# A minibinder against a Bacteroidota LytTR domain

A threonine on a β-strand lay at the centre of the site, offering a hydroxyl for hydrogen bonds and a methyl group for packing. It belongs to the target, a LytTR family transcriptional regulator DNA-binding domain-containing protein from a Bacteroidota bacterium.

Target sequence: MAVPLTFRKNGFPYIRDGEDVLYAMAKDQNAILQFENGDQEMFGYRLNKFHQLVYLSNLFRRVHRSYLVKLCKVVNCKWLKAILANGEIIPLSRKGYKIVKKYLAMQKKQAALQDSSAS

Starting binder, 69 residues: QEDYTIEEAAEKFSLEHLLRALGFYFNVYQELSENEPEESKEFREMLLEDMGILIRVIIRKIENELENQ

Modelled complex:
């Protein structure tokens, strides 16, 4: 689900799609958005506000006190870290680790159920 | 090509998605106005700017739809 986000650079407005965010991290009183193409943007709001904006997309989860990640871009996790599709590694809280492991297991279960229910 | 001008965003995003985003910015604005009216003044002005940008995209999208009628 497309999520238009507004930004300004040198006074000129532009829009980006929040669905292209790979993860968001807290910095001071703001959120830094890491886009899949490598770009970073200052969102200008706290991390929990970005989470509220993208909540209906069901794409993101808070996995660390300072990180919100697009779950479908996590490829593996180990030792309280998530390995992302672009090769980046982000930290996980103990709760975040459980969330990511549950997600990865659910993806495997959905694939298995899809195969077993083939008509 | 992930940066969109107002003209490009009017073509890229559906009216539903634009209105949903506008509602989000407005809800944040209202929450701060009620809970932190003096402390959030500068931040609420930034929210008004964000809403203004979205309104410009919405207006352009509606104009594009009417033009195609």
């Amino acid at each position: 689900m497309a999520v238009p986000l507004t930004f300004r650079k040198n006074g000129f407005p532009y829009i980006r799609d929040g669905e292209d965010v790979l993860y968001a991290m807290a910095k001071d009183q703001n959120a830094i958005l890491q886009f899949e193409n490598g770009d970073q943007e200052m969102f200008g709001y706290r991390l929990n506000k970005f989470h509220q904006l993208v909540y209906l997309s069901n794409l993101f989860r808070r996995v660390h006190r300072s990180y919100l990640v697009k779950l479908c871009k996590v490829v593996n996790c180990k030792w309280l870290k998530a390995i992302l599709a672009n090769g980046e590694i982000i930290p996980l809280s103990r709760k975040g680790y459980k969330i990511v492991k549950k997600y990865l297991a659910m993806q495997k279960k959905q694939a298995a159920l899809q195969d077993s229910s083939a008509s | 090509q992930e940066d969109y001008t107002i003209e490009e965003a009017a073509e890229k995003f559906s009216l539903e998605h634009l209105l949903r985003a506008l509602g989000f910015y407005f809800n944040v604005y209202q929450e701060l106005s009620e809970n932190e009216p003096e402390e959030s003044k500068e931040f609420r002005e930034m929210l008004l700017e964000d809403m203004g940008i979205l309104i410009r995209v919405i207006i352009r999208k509606i104009e594009n739809e009417l033009e195609n009628q």

That threonine, target Thr6, met the binder's second and third helices, while the first helix and its flanking loops lay around target Ile15. All structures and binding effects described here were computed, and none was measured at the bench. Each candidate was made from, and compared with, the best design so far.

## The target's N-terminus and the Thr6 strand

Phenylalanine in place of binder His17, with serine in place of Glu49, gave a far poorer predicted binder. His17, on the second helix, had rested against target Met1 and Ala2, and Glu49, on the third, had formed a salt bridge with target Arg8. The candidate could not be placed reliably, and the two effects could not be separated.

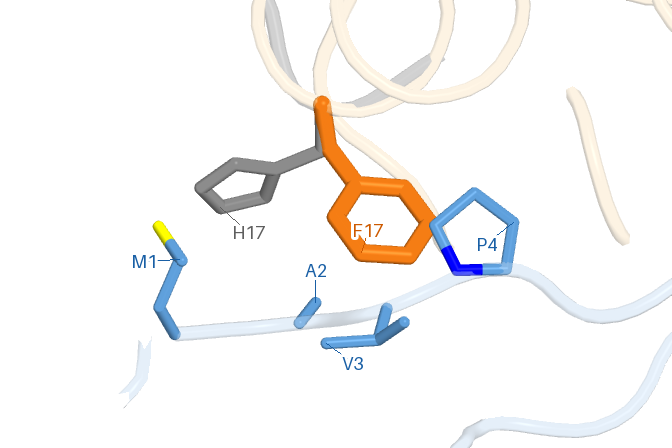
Phenylalanine (orange) in place of binder His17 (gray), laid onto the earlier pose, with target Met1 to Pro4 in blue. These views use one predicted model apiece and draw its polar contacts as dashes; some don't hold up in repeat predictions, and the text doesn't count them.

Phenylalanine in place of Ile53, on the binder's third helix, ranked far worse. The isoleucine had nestled among target Thr6, Arg8, Pro13 and Ile15, whereas the edited binder had no dependable placement. The ring was probably too bulky for that space.

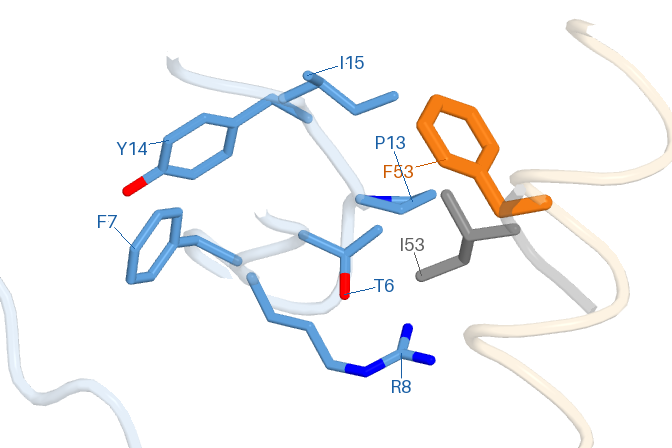
Phenylalanine in place of binder Ile53, with target Thr6, Arg8, Pro13 and Ile15.

With serines in place of binder Ala21 and Asp50, the predicted effect was positive, and both were carried forward. Ser21, on the second helix, touched target Pro4 as the alanine had. Ser50, on the third, kept the hydrogen bond to target Thr6 but gave up the aspartate's packing there, its hydrogen bond to Tyr45 and its salt bridge with Arg8. Elsewhere, binder Phe43 gained contact with the target's own Phe43. A neutral hydroxyl may be cheaper to bury than a carboxylate, though neither edit was tried alone.

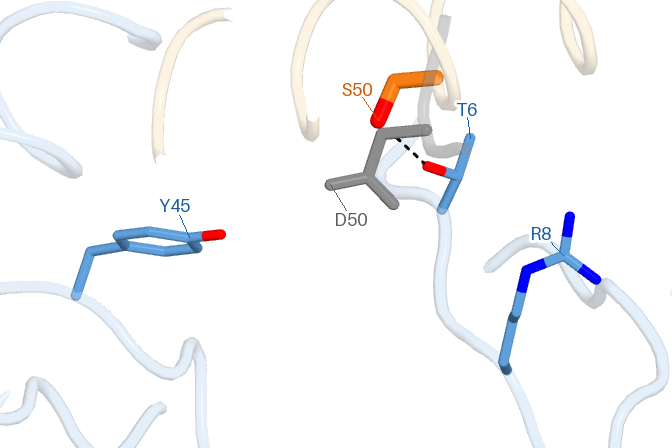
Serine in place of binder Asp50, with target Thr6, Arg8 and Tyr45.

## The Leu53 helix and the Ile15 strand

Isoleucine in place of Tyr25, on the binder's second helix, had a strongly negative predicted effect. The tyrosine had leaned on target Leu53, which the isoleucine only grazed. The shorter, branched side chain apparently could not span the gap.

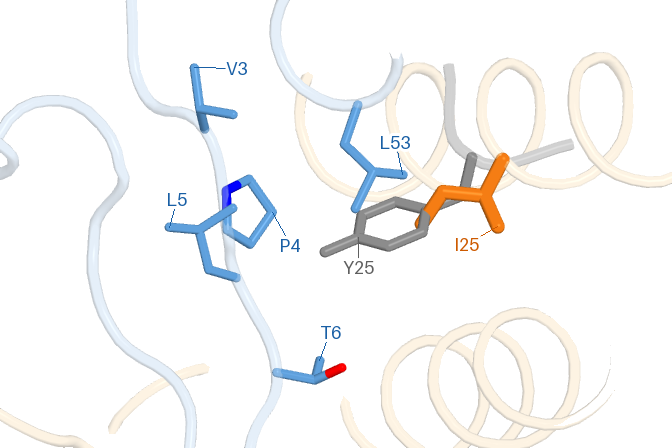
Isoleucine in place of binder Tyr25, with target Val3 to Thr6 and Leu53.

Isoleucines in place of binder Ala9 and Phe24 ranked far worse. Position 9, on the first helix, still met target Ile15, and position 24, on the second, added target Leu53 to its contact with Leu56. However, binder Tyr4 lost its backbone hydrogen bond with target Ile15, and binder Glu2 and Asp3 left target Asn37 and Tyr14. Extra bulk at position 9 may have displaced this loop, but either edit could have been responsible.

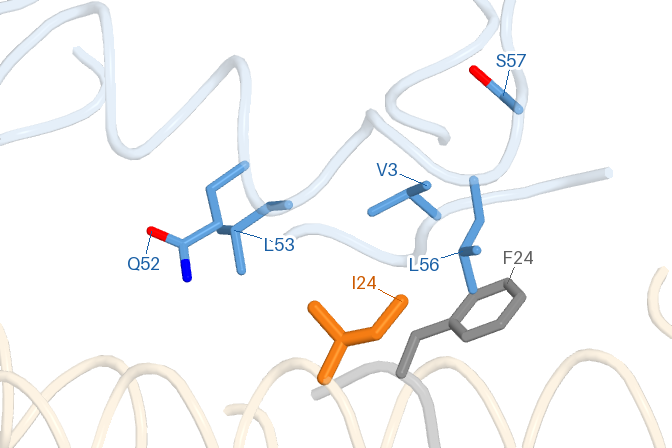
Isoleucine in place of binder Phe24, with target Val3, Leu53 and Leu56.

Asparagine in place of binder Phe13 made a much poorer predicted binder. From the loop after the first helix, the ring had covered target Pro4, Ile15 and Asp17, and without it no trustworthy complex emerged. A small polar amide was presumably a poor cover for this largely nonpolar patch.

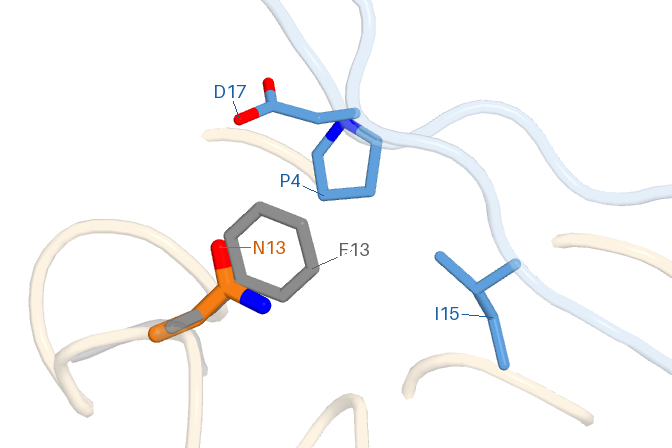
Asparagine in place of binder Phe13, laid onto the earlier pose, with target Pro4, Ile15 and Asp17.

Phenylalanine in place of Ile6, on the binder's first helix, ranked far worse. The isoleucine had only brushed target Pro13 and Ile15, yet the candidate's position on the target became uncertain. Such light contacts did not explain the drop, although there may have been no room for a ring.

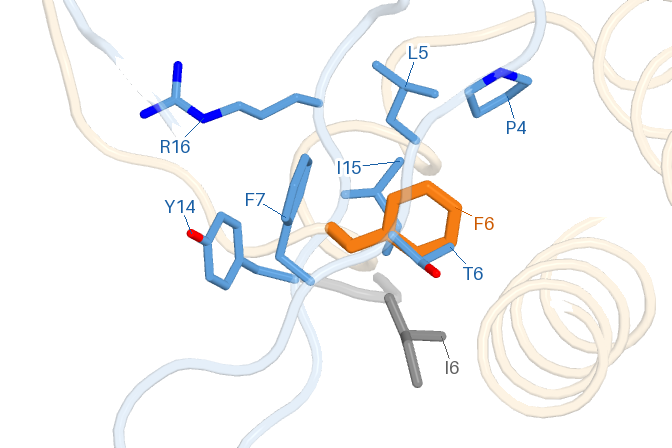
Phenylalanine in place of binder Ile6, laid onto the earlier pose, with target Pro4 to Phe7 and Tyr14 to Arg16.

## Target Tyr45 and the binder's third helix

Aspartate in place of binder Glu42 gave a better predicted binder and was kept. The glutamate had made no lasting contact, whereas Asp42 formed a backbone hydrogen bond with target Tyr45. Binder Ser21 meanwhile lost contact with target Pro4. Since the charge was unchanged, the shorter side chain may have helped this part of the helix settle against the target.

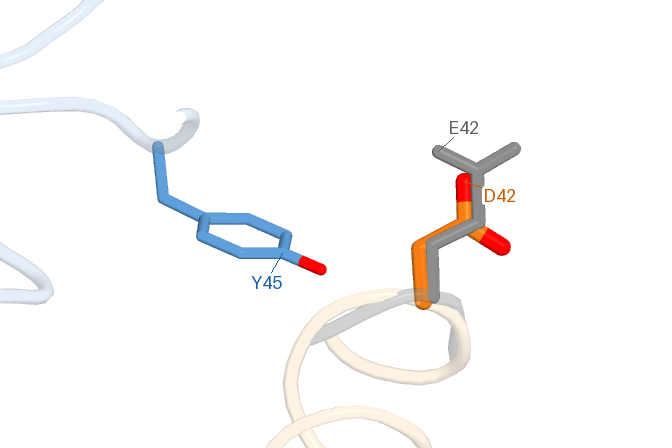
Aspartate in place of binder Glu42, with target Tyr45.

For serine in place of binder Ile53, the predicted effect was negative. Serine still touched target Thr6 but no longer reached Pro13 or Ile15. Together with the phenylalanine result, this suggested a space suited to a medium-sized hydrophobic side chain.

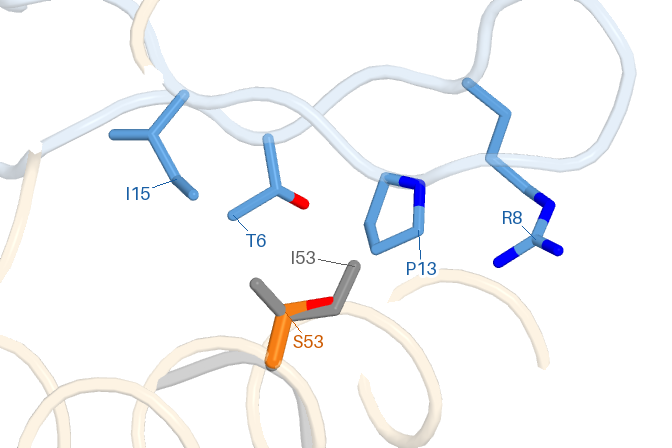
Serine in place of binder Ile53, with target Thr6, Arg8, Pro13 and Ile15.

Glutamate in place of binder Tyr25, with asparagine in place of binder Phe43, ranked worse. Tyr25 had by then lain against target Val3 and Leu53 and hydrogen-bonded to the Pro4 backbone; Glu25 merely skimmed target Tyr45. Asn43 traded packing against target Phe43, Tyr45 and Lys49 for hydrogen bonds to Asn30 and the Gly44 backbone, and the binder shifted. The new polar bonds seemingly did not repay the loss of both rings.

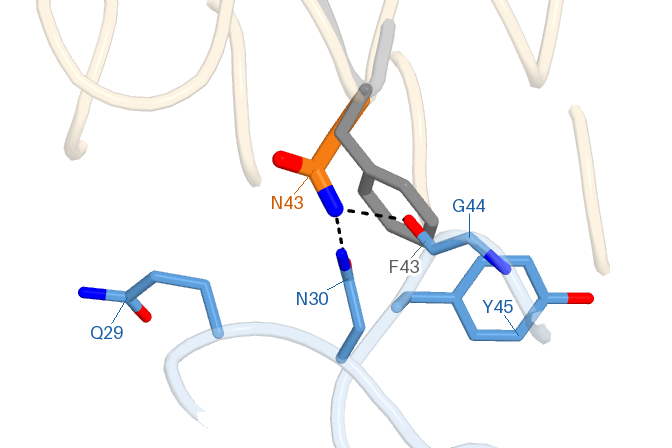
Asparagine in place of binder Phe43, with the old binder laid onto the new pose, beside target Gln29, Asn30, Gly44 and Tyr45.

## Along the binder's second helix

Leucine in place of binder Phe24, with phenylalanine in place of Tyr25, produced a poorer predicted binder. Both positions kept target Leu53 but lost Val3, and position 24 also lost Leu56. Lacking the hydroxyl, Phe25 made no hydrogen bond to the target's Pro4 backbone. The salt bridge from binder Glu36 to target Lys49 disappeared too, so these conservative edits had several possible costs.

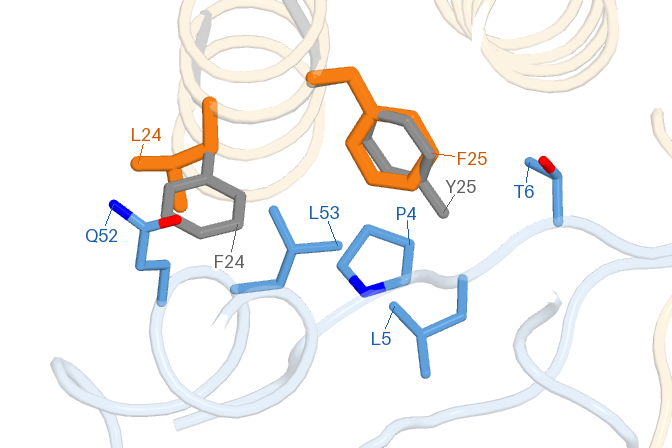
Leucine and phenylalanine in place of binder Phe24 and Tyr25, with the old binder laid onto the new pose, beside target Pro4 to Thr6, Gln52 and Leu53.

Serine in place of binder Asn27 ranked about the same and was not kept. Neither side chain touched the target consistently, which fitted a position outside the interface.

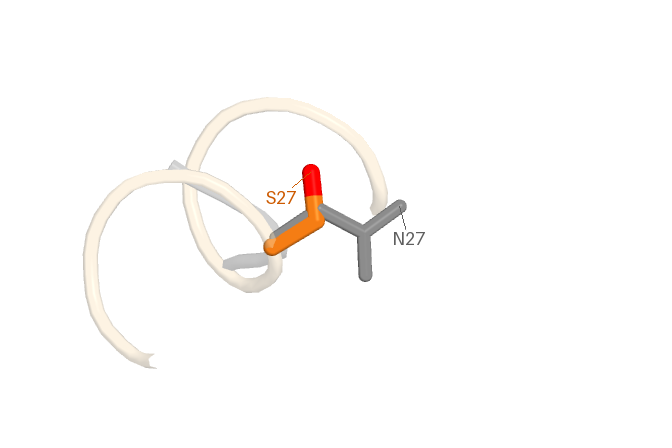
Serine in place of binder Asn27, with no target residue near enough to draw.

Methionine in place of binder Phe24 ranked better and joined the best design so far. It retained target Val3 and Leu53 and reached Val54 instead of Leu56. Binder Phe13 and His17 gained packing with target Ala2, and binder Leu18 with target Pro4. Losses included His17's hydrogen bond to the Ala2 backbone and a salt bridge between binder Lys12 and target Asp17. A flexible, unbranched chain may fit this nonpolar surface better than a rigid ring.

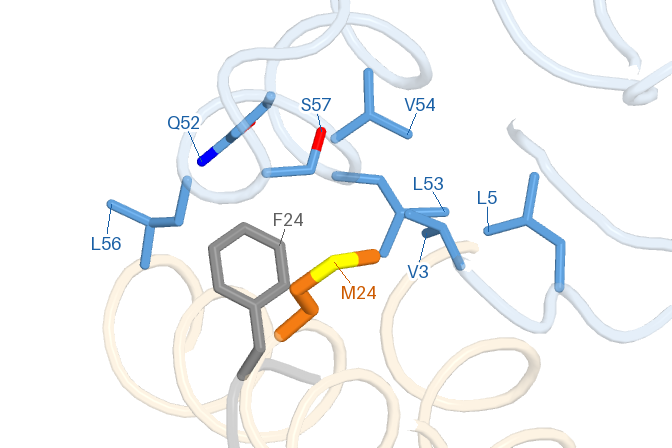
Methionine in place of binder Phe24, with target Val3, Leu53, Val54 and Leu56.

With tryptophan in place of binder His17 and histidine in place of Val28, the predicted effect was strongly negative. Position 28 stayed against target Gln52. Where His17 had rested on target Met1 and Ala2, Trp17 hydrogen-bonded to the Ala2 backbone and covered Val3 and Pro4. Binder Phe13 lost target Ala2, Pro4 and Ile15, perhaps crowded out by the indole.

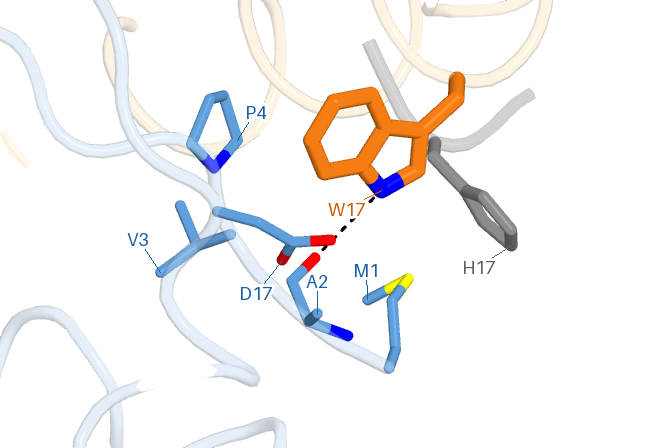
Tryptophan in place of binder His17, with target Met1 to Pro4 and Asp17.

Phenylalanine in place of binder His17, this time alone, ranked far worse. The ring spread beyond target Met1 and Ala2 onto Val3 and Pro4, and binder Phe13 lost the same partners as in the tryptophan candidate. An edit at position 17 was thus sufficient for a large drop, probably because a bigger ring competed for Phe13's surface.

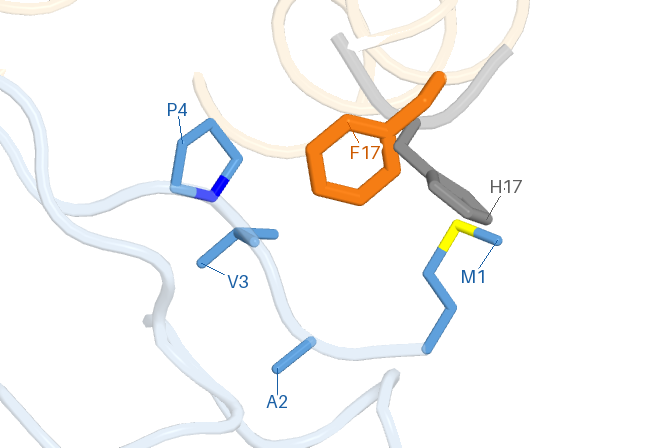
Phenylalanine in place of binder His17, with target Met1 to Pro4.

Tyrosine in place of binder Glu31 had a roughly neutral predicted effect and was not carried forward. A hydrogen bond to target Gln52 gave way to a glancing touch, while binder Val28 gained contact with target Leu53. Either the changes offset each other or the bond mattered little.

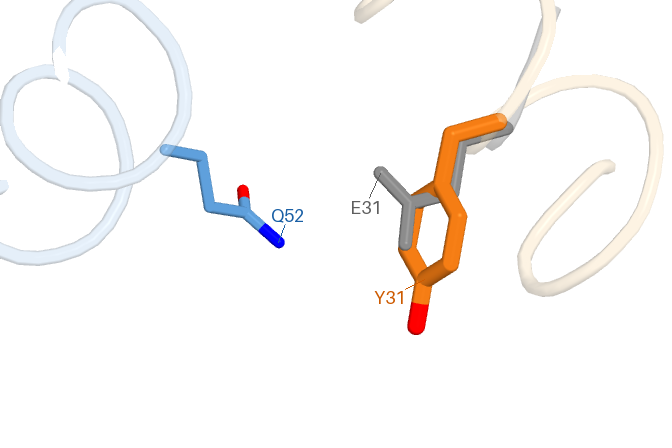
Tyrosine in place of binder Glu31, with target Gln52.

## The whole interface

The best design overall carried serines in place of Ala21 and Asp50, methionine in place of Phe24 and aspartate in place of Glu42. It was a far better predicted binder than the start, with a confidently modelled interface.

Final sequence: QEDYTIEEAAEKFSLEHLLRSLGMYFNVYQELSENEPEESKDFREMLLESMGILIRVIIRKIENELENQ

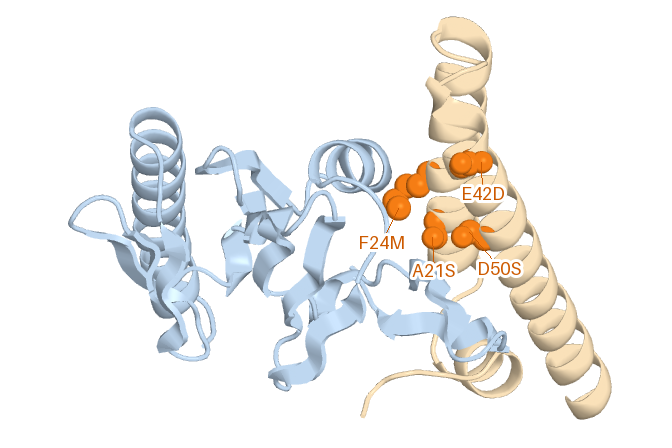
The final complex, with the target in pale blue, the binder in pale orange and side chains that differ from the start as orange spheres.

The predictions favored closely fitted hydrophobic side chains on the binder: phenylalanine at 13 over target Pro4 and Ile15, isoleucine at 53 against Thr6, Pro13 and Ile15, and methionine at 24 against Val3, Leu53 and Val54. They preferred tyrosine at 25, which could both reach target Leu53 and hydrogen-bond to the strand backbone, and aspartate at 42 beside target Tyr45. On the evidence of paired edits only, they also favored serines at 21 and 50, finally hydrogen-bonded to the target's Pro4 backbone and Thr6, along with a small residue at 9 and an aromatic one at 43.

Binder positions 27 and 31 tolerated the edits tried. The predictions disfavored bulkier rings at 6, 17 and 53, small polar side chains at 13 and 53, and loss of the tyrosine at 25.